Scientist: The binder covers a patch of short helices and adjoining loops on an HTH tetR-type domain-containing protein from Actinomycetes.

The target sequence is: MGRPPVPILSIDRIASAAMDLVTTTGGFTIPELARKLKVSPSSLYNHVSGREQIVELLRERAMSEVALPDTDTERPWAEVVADIMRSYRRSFARYPRLIPLLTAYAVNSSHAFRMYNALAVTLARAGFDAADTLRIITLFDNYVLGSALDLAAPEEPWESGTEVGQELAAALATGTTQPARADDAFEFGLAVVLRGLGEPVA

The starting minibinder, 72 residues long, is: DSPNEEEARAIYERSRSLYEEVGGDEMRDLLDLIGERLEPVLADPNNLPALEEARKLLAEMEAHAARALARR

Folding the sequences together gives this model.
């Protein structure tokens, strides 16, 4: 029998290899990706326009894992927003090393826009105006991504030392191991933010 | 020098000029990749696969530079 067939290069294979590099090493370069896929760099450029497009493919993959509830619903807006934020966080918690890479490029992902559109529709139905909707989306985007990074943080994110005062030491002593510590902080902050938003002002 | 060697040097000079104008990580990667392909051409001007790869990489480098400059 002959050798196994050589896998066909595709956008999906390029994105998968790039995600593997990001997950294991924190980033990728075009030469690293070409070596990993055992192709020439020009072969990559036949399928993608460059690094920016590959990063957006990775964003698309992470965002495609975000479960979006039905926004045409009688559920309280805060419950809908919370469900979206939890799903968004859960997706990026799988790819924490992707988060810094994504900050270098403007969002251009259909699944990302699906999530932002769902948030905007939900907030508009709740009576928030456009300017506040943008503020709230921005707030939650920052909060969720920061919380997902917390899941990737070292087990002990604050090192002990003489600079740790009594009150901070007592607080640190209440902490649990990951992921429970990060999950608890996330749910606490989510509840605080949603309570603070309350009802939109007419 | 042969026409292929002359072209190889022109490709490198063009790629260096683009990198100096635009900069950035991908431009640096392209410059390095082009240099790697051009070394075999200078050693053997009949290494047409290496020269053709360098041509393709320069075209990508020019396209990248055009997009980057359009955003400024």
């Amino acid at each position: 029998m002959g050798r196994p067939p050589v896998p066909i290069l595709s956008i999906d294979r390029i994105a998968s290899a790039a995600m593997d590099l990001v997950t294991t090493t924190g980033g990728f370069t075009i030469p690293e990706l070409a070596r990993k896929l055992k192709v020439s760099p020009s072969s990559l450029y036949n399928h993608v326009s460059g690094r920016e497009q590959i990063v957006e493919l990775l964003r698309e993959r992470a965002m495609s894992e975000v479960a979006l509830p039905d926004t045409d619903t009688e559920r309280p807006w805060a419950e809908v927003v919370a469900d979206i934020m939890r799903s968004y966080r859960r997706s990026f918690a799988r790819y924490p090393r992707l988060i810094p890479l994504l900050t270098a490029y403007a969002v251009n992902s259909s699944h990302a826009f699906r999530m932002y559109n769902a948030l905007a529709v939900t907030l508009a139905r709740a009576g928030f105006d456009a300017a506040d909707t943008l503020r709230i989306i921005t707030l939650f985007d920052n909060y969720v991504l920061g919380s997902a990074l917390d899941l990737a943080a070292p087990e002990e994110p604050w090192e002990s030392g003489t600079e740790v005062g009594q009150e901070l030491a007592a607080a640190l002593a209440t902490g649990t191991t990951q992921p429970a510590r990060a999950d608890d902080a996330f749910e606490f902050g989510l509840a605080v933010v949603l309570r603070g938003l309350g009802e939109p002002v007419a | 020098d042969s026409p292929n060697e002359e072209e190889a040097r022109a490709i490198y000079e063009r790629s260096r000029s683009l990198y100096e104008e635009v900069g950035g990580d991908e431009m640096r990667d392209l410059l390095d990749l082009i240099g790697e392909r051009l070394e075999p051409v200078l050693a053997d001007p009949n290494n047409l696969p290496a020269l053709e790869e360098a041509r393709k990489l320069l075209a990508e480098m020019e396209a990248h530079a055009a997009r980057a400059l359009a955003r400024r």

How do they meet?

Colleague: The patch offers the rings of P31, P41 and Y45, alongside polar S42 and charged R51 and E52. The binder lays its second and third helices across them. The structures and effects on binding I describe may be reasonable, but all are computed rather than measured.

Scientist: What happens with D32E and L38V in the binder's second helix?

Colleague: The calculation strongly favors this candidate, which becomes the incumbent, the design that further changes build on. D32 has no steady contact, whereas the longer E32 reaches target P31. Binder E26 also gains packing against target Y45, and binder D29 now touches target T29 and hydrogen-bonds to the I30 backbone. Neither leucine nor valine at 38 steadily touches the target, but the changes come together, so neither gets sole credit.

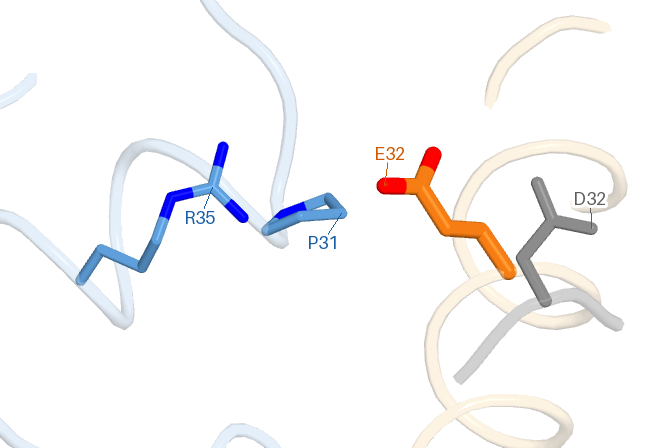
D32E beside target P31 and R35, with the old side chain gray, the new one orange and target residues blue. The close-ups each come from a single predicted structure, whose polar contacts are dashed; some don't hold up in repeat predictions, and the text doesn't count them.

Scientist: Keeping those, what about E36R with K56Y?

Colleague: That pair is heavily disfavored, and no reliable bound arrangement emerges. In the incumbent, E36 grazes target R35 and K56 rests against target S42. Arginine could repel R35, and a tyrosine ring could crowd S42, but their effects cannot be separated.

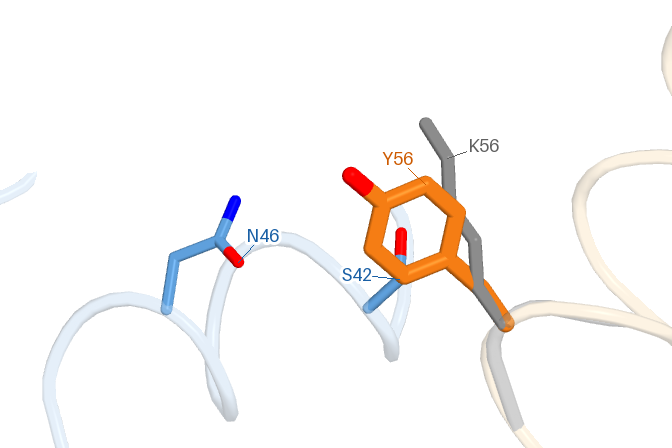
K56Y laid onto the earlier design's pose, near target S42 and N46.

Scientist: And E53R, in the third helix?

Colleague: It is strongly disfavored by the calculation. Binder E53 nestles against target S42 and hydrogen-bonds to both its side chain and its backbone. With arginine, the binder cannot be placed with confidence. Glutamate accepts hydrogen bonds while arginine's side chain donates them, so the swap probably undoes this pairing.

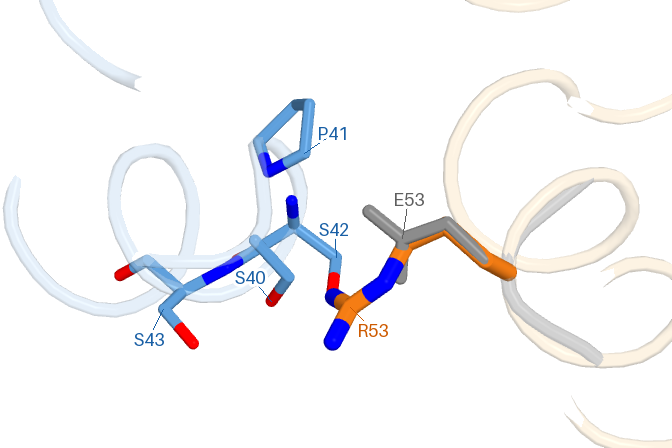
E53R overlaid on the earlier pose, with target S40, P41, S42 and S43.

Scientist: How does E26T with D29Y fare?

Colleague: The calculation disfavors it by a wide margin, leaving its placement uncertain. Binder E26 lies against target Y45, G50 and R51, hydrogen-bonding to Y45 and the R51 backbone. Binder D29 fits against target T29, I30 and P31. Threonine may be too short to stand in for glutamate, and tyrosine too large for aspartate's niche.

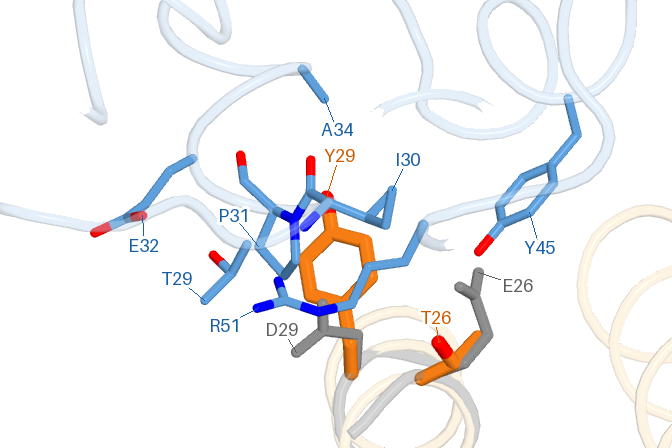
E26T and D29Y laid onto the earlier pose, near target residues including I30, P31, Y45 and R51.

Scientist: What does L33Y do?

Colleague: It is sharply disfavored. Binder L33 sits among target I30, P31 and P41, a nonpolar cluster well suited to leucine. The tyrosine candidate has no dependable pose, perhaps because its longer, rigid side chain and polar hydroxyl do not fit there.

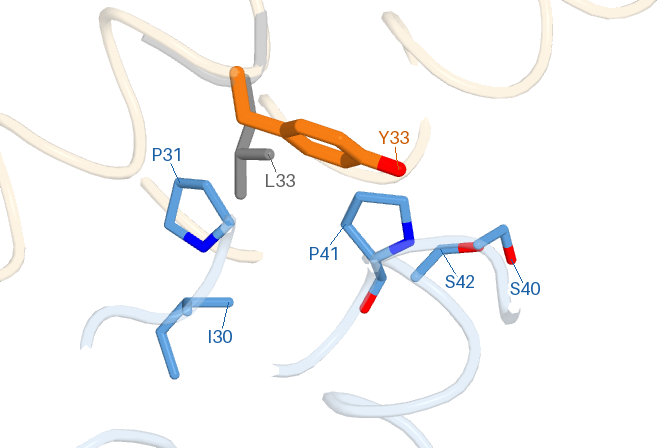
L33Y overlaid on the earlier pose, among target I30, P31, S40, P41 and S42.

Scientist: Suppose E26D is paired with E53Y?

Colleague: That candidate is also strongly disfavored, with no trustworthy pose. Aspartate keeps the charge at binder position 26 but is a carbon shorter, so it may fail to span target Y45 and R51. Tyrosine at 53 removes the carboxylate that holds target S42. Either could be responsible.

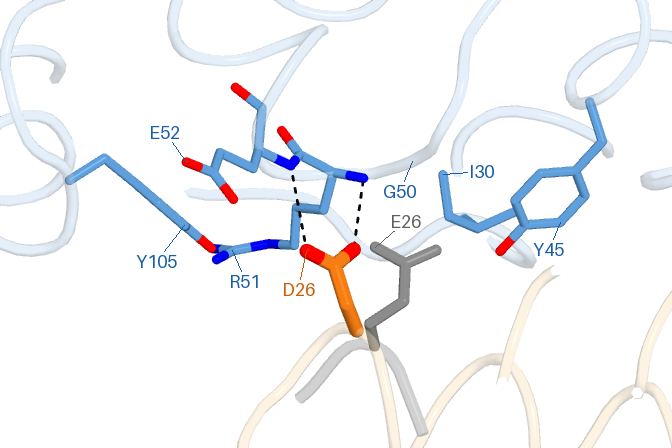
E26D with surrounding target residues, including Y45, G50, R51 and E52.

Scientist: What about two histidines, D25H and E32H?

Colleague: The calculation heavily disfavors them. In the incumbent, D25 forms a salt bridge with target R51, and E32 leans on target P31. Histidine is mostly neutral and would probably give up that bridge, though the candidate's placement is too uncertain to show which change matters.

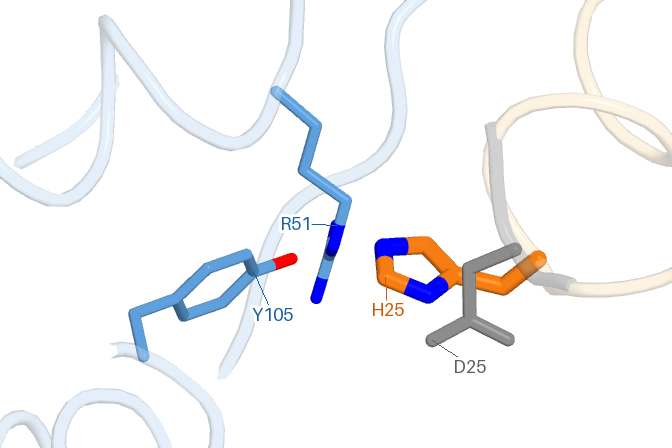
D25H laid onto the earlier pose, near target R51 and Y105.

Scientist: And D29F alone?

Colleague: It is disfavored by a large margin, and no convincing complex results. Phenylalanine's side chain cannot reproduce the hydrogen bond from binder D29 to the target's I30 backbone, and it needs much more room. The lost bond, the added bulk or both could explain this.

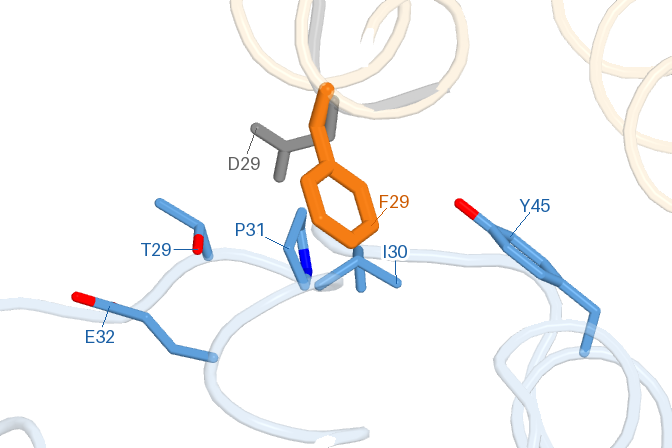
D29F overlaid on the earlier pose, with target residues including T29, I30 and P31.

Scientist: How about E26L together with D29Y?

Colleague: This pair is strongly disfavored too, and its binding geometry is unresolved. Leucine could supply some of binder E26's packing, but its side chain cannot hydrogen-bond to target Y45 or the R51 backbone. Tyrosine again puts a ring at binder position 29, so the cost of leucine itself is unknown.

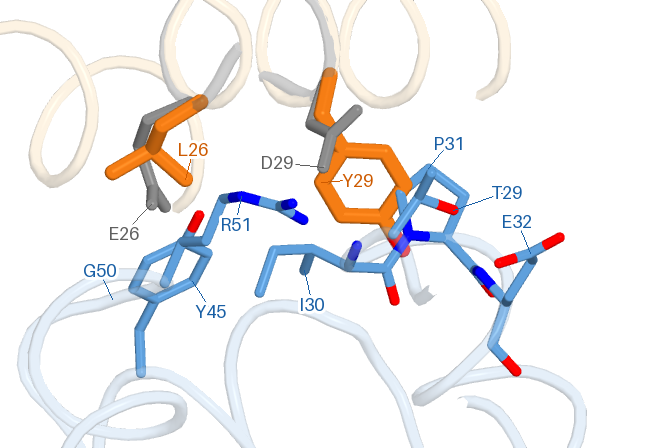
E26L and D29Y laid onto the earlier pose, near target residues including I30, P31, Y45, G50 and R51.

Scientist: What comes of D25W with E26N?

Colleague: The calculation disfavors it greatly. Binder W25 still lies against target R51, but without the salt bridge. Binder N26 keeps the bond to the R51 backbone and adds one to target E52, yet loses its hold on Y45 and its packing on G50 and R51. Elsewhere, binder D29 leaves target T29, binder L33 leaves target I30, and binder R71 loses its salt bridge to target E52. The new bond apparently cannot repay those losses.

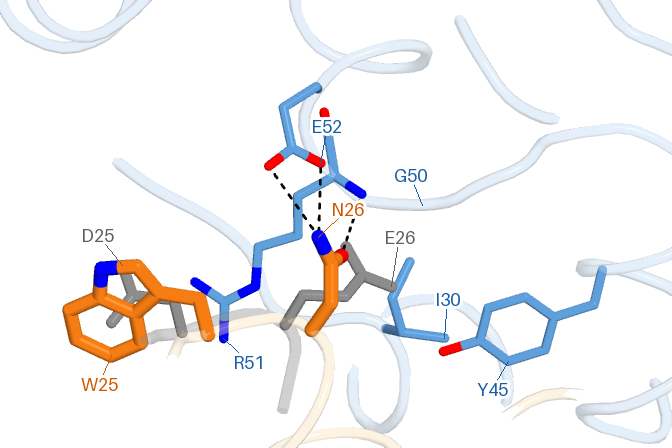
E26N and D25W beside target I30, Y45, G50, R51 and E52.

Scientist: What is the outcome for L30A?

Colleague: It is strongly disfavored. Binder L30 presses against target Y45, and with alanine the binder has no reliable placement. A methyl group probably falls short of the ring, leaving a gap where leucine provides nonpolar contact.

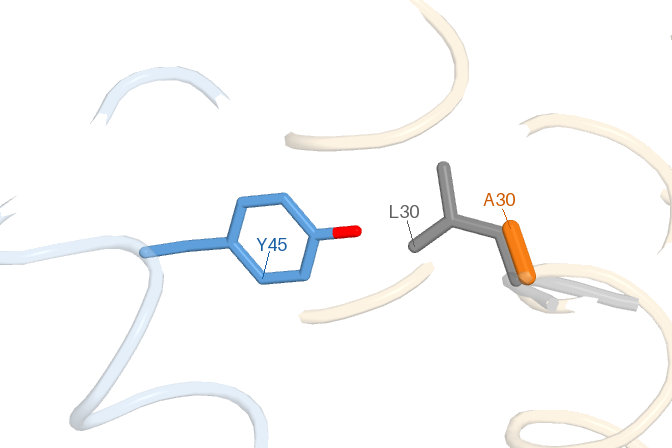
L30A overlaid on the earlier pose, beside target Y45.

Scientist: And E60I, in the third helix?

Colleague: This change is favored by the calculation, and it joins D32E and L38V in the new incumbent. Binder E60 packs against target Y45, while I60 touches both Y45 and S42. Binder H64 gains a hydrogen bond to the target's S49 backbone, although binder L57 loses contact with Y45. Glutamate makes no salt bridge or hydrogen bond to the target here, so a branched nonpolar side chain plausibly provides the packing without the cost of partly burying a charge.

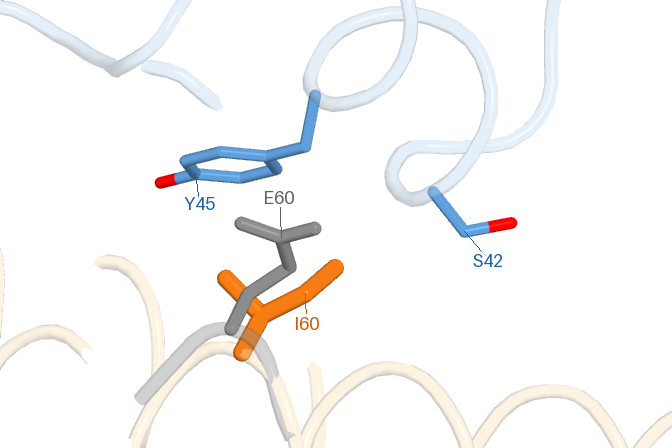
E60I beside target S42 and Y45.

Scientist: What does D1S do on that background?

Colleague: The calculation is essentially indifferent, so the incumbent stays. This position lies in a loop at the binder's amino terminus, where neither aspartate nor serine makes lasting contact with the target.

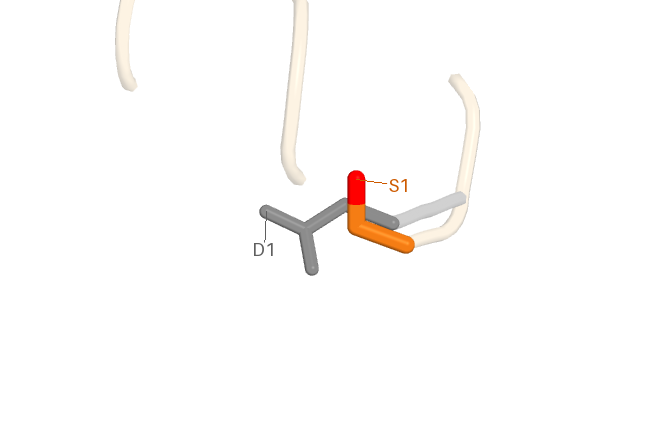
D1S, with no target residue close enough to be drawn.

Scientist: How does E26D combine with E53R?

Colleague: The combination is heavily disfavored. Binder D26 stays against target G50 and R51 and bonds to the backbones of R51 and E52, but it loses Y45 and sits near E52's negative charge. Binder R53 only brushes target S40, giving up the bonds to S42. Binder K56 and I60 also lose target S42, and binder L57 loses target P41. This suggests that reach matters at 26 even when charge is kept, though E53R is already strongly disfavored alone on the earlier incumbent.

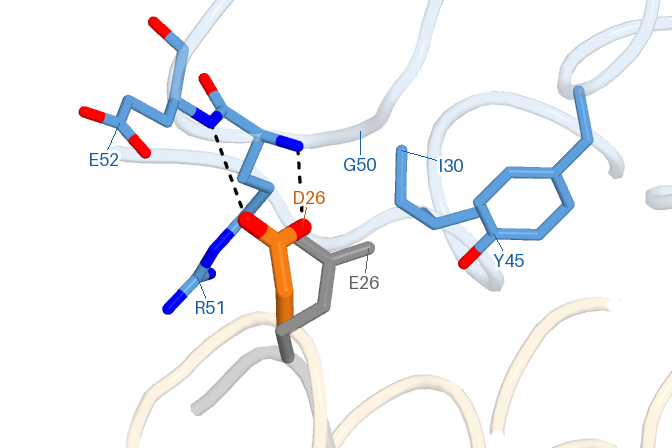
E26D among target I30, Y45, G50, R51 and E52.

Scientist: And D29T?

Colleague: The calculation strongly disfavors it. The new threonine keeps contact with target P31 but loses target T29 and I30, including the backbone hydrogen bond, and the binder shifts. Its E26 now touches target I30, its L33 trades I30 for Y45, and its R37 bonds to target S42. Meanwhile binder D25 and E32 lose their packing on target R51 and P31, respectively. Since a small residue fares poorly here, as the rings do, aspartate's particular hydrogen-bonding geometry probably matters beyond size.

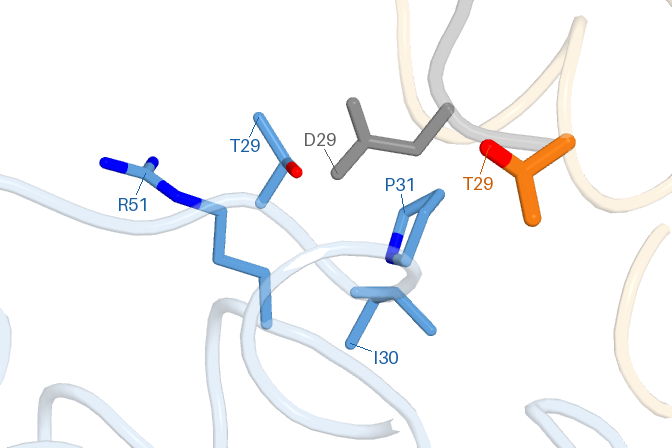
Binder change D29T beside target T29, I30, P31 and R51.

Scientist: Which candidate ranks highest overall?

Colleague: The one carrying D32E, L38V and E60I. The calculation favors it strongly over the start, and its predicted interface is confident, including a salt bridge between binder E36 and target R35.

Its sequence is: DSPNEEEARAIYERSRSLYEEVGGDEMRDLLELIGERVEPVLADPNNLPALEEARKLLAIMEAHAARALARR

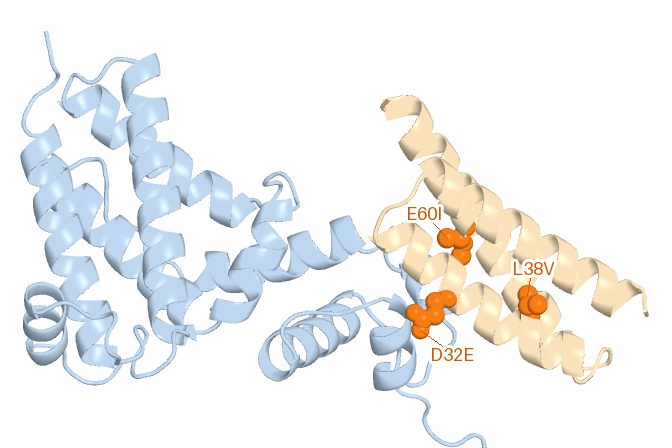
The whole final complex, with the target pale blue, the binder pale orange and side chains that differ from the start as orange spheres.

Scientist: So what does this target want from a binder?

Colleague: The predictions favor a nonpolar center edged by precisely placed acidic side chains. In the center, they favor leucine at binder position 30 against target Y45, leucine at 33 against target I30, P31 and P41, and isoleucine at 60 against target S42 and Y45. Around it, they favor aspartate at 29 for the target's I30 backbone and glutamate at 53 for target S42.

They also appear to favor binder E26 spanning target Y45 and R51, D25 beside target R51, E32 on target P31 and E36 near target R35, though that evidence comes only from paired changes. They weigh against shrinking binder L30 to alanine, placing aromatic rings at 29 or 33, reversing the charge at 53, and trading the hydrogen-bonding carboxylates for side chains of different reach or chemistry.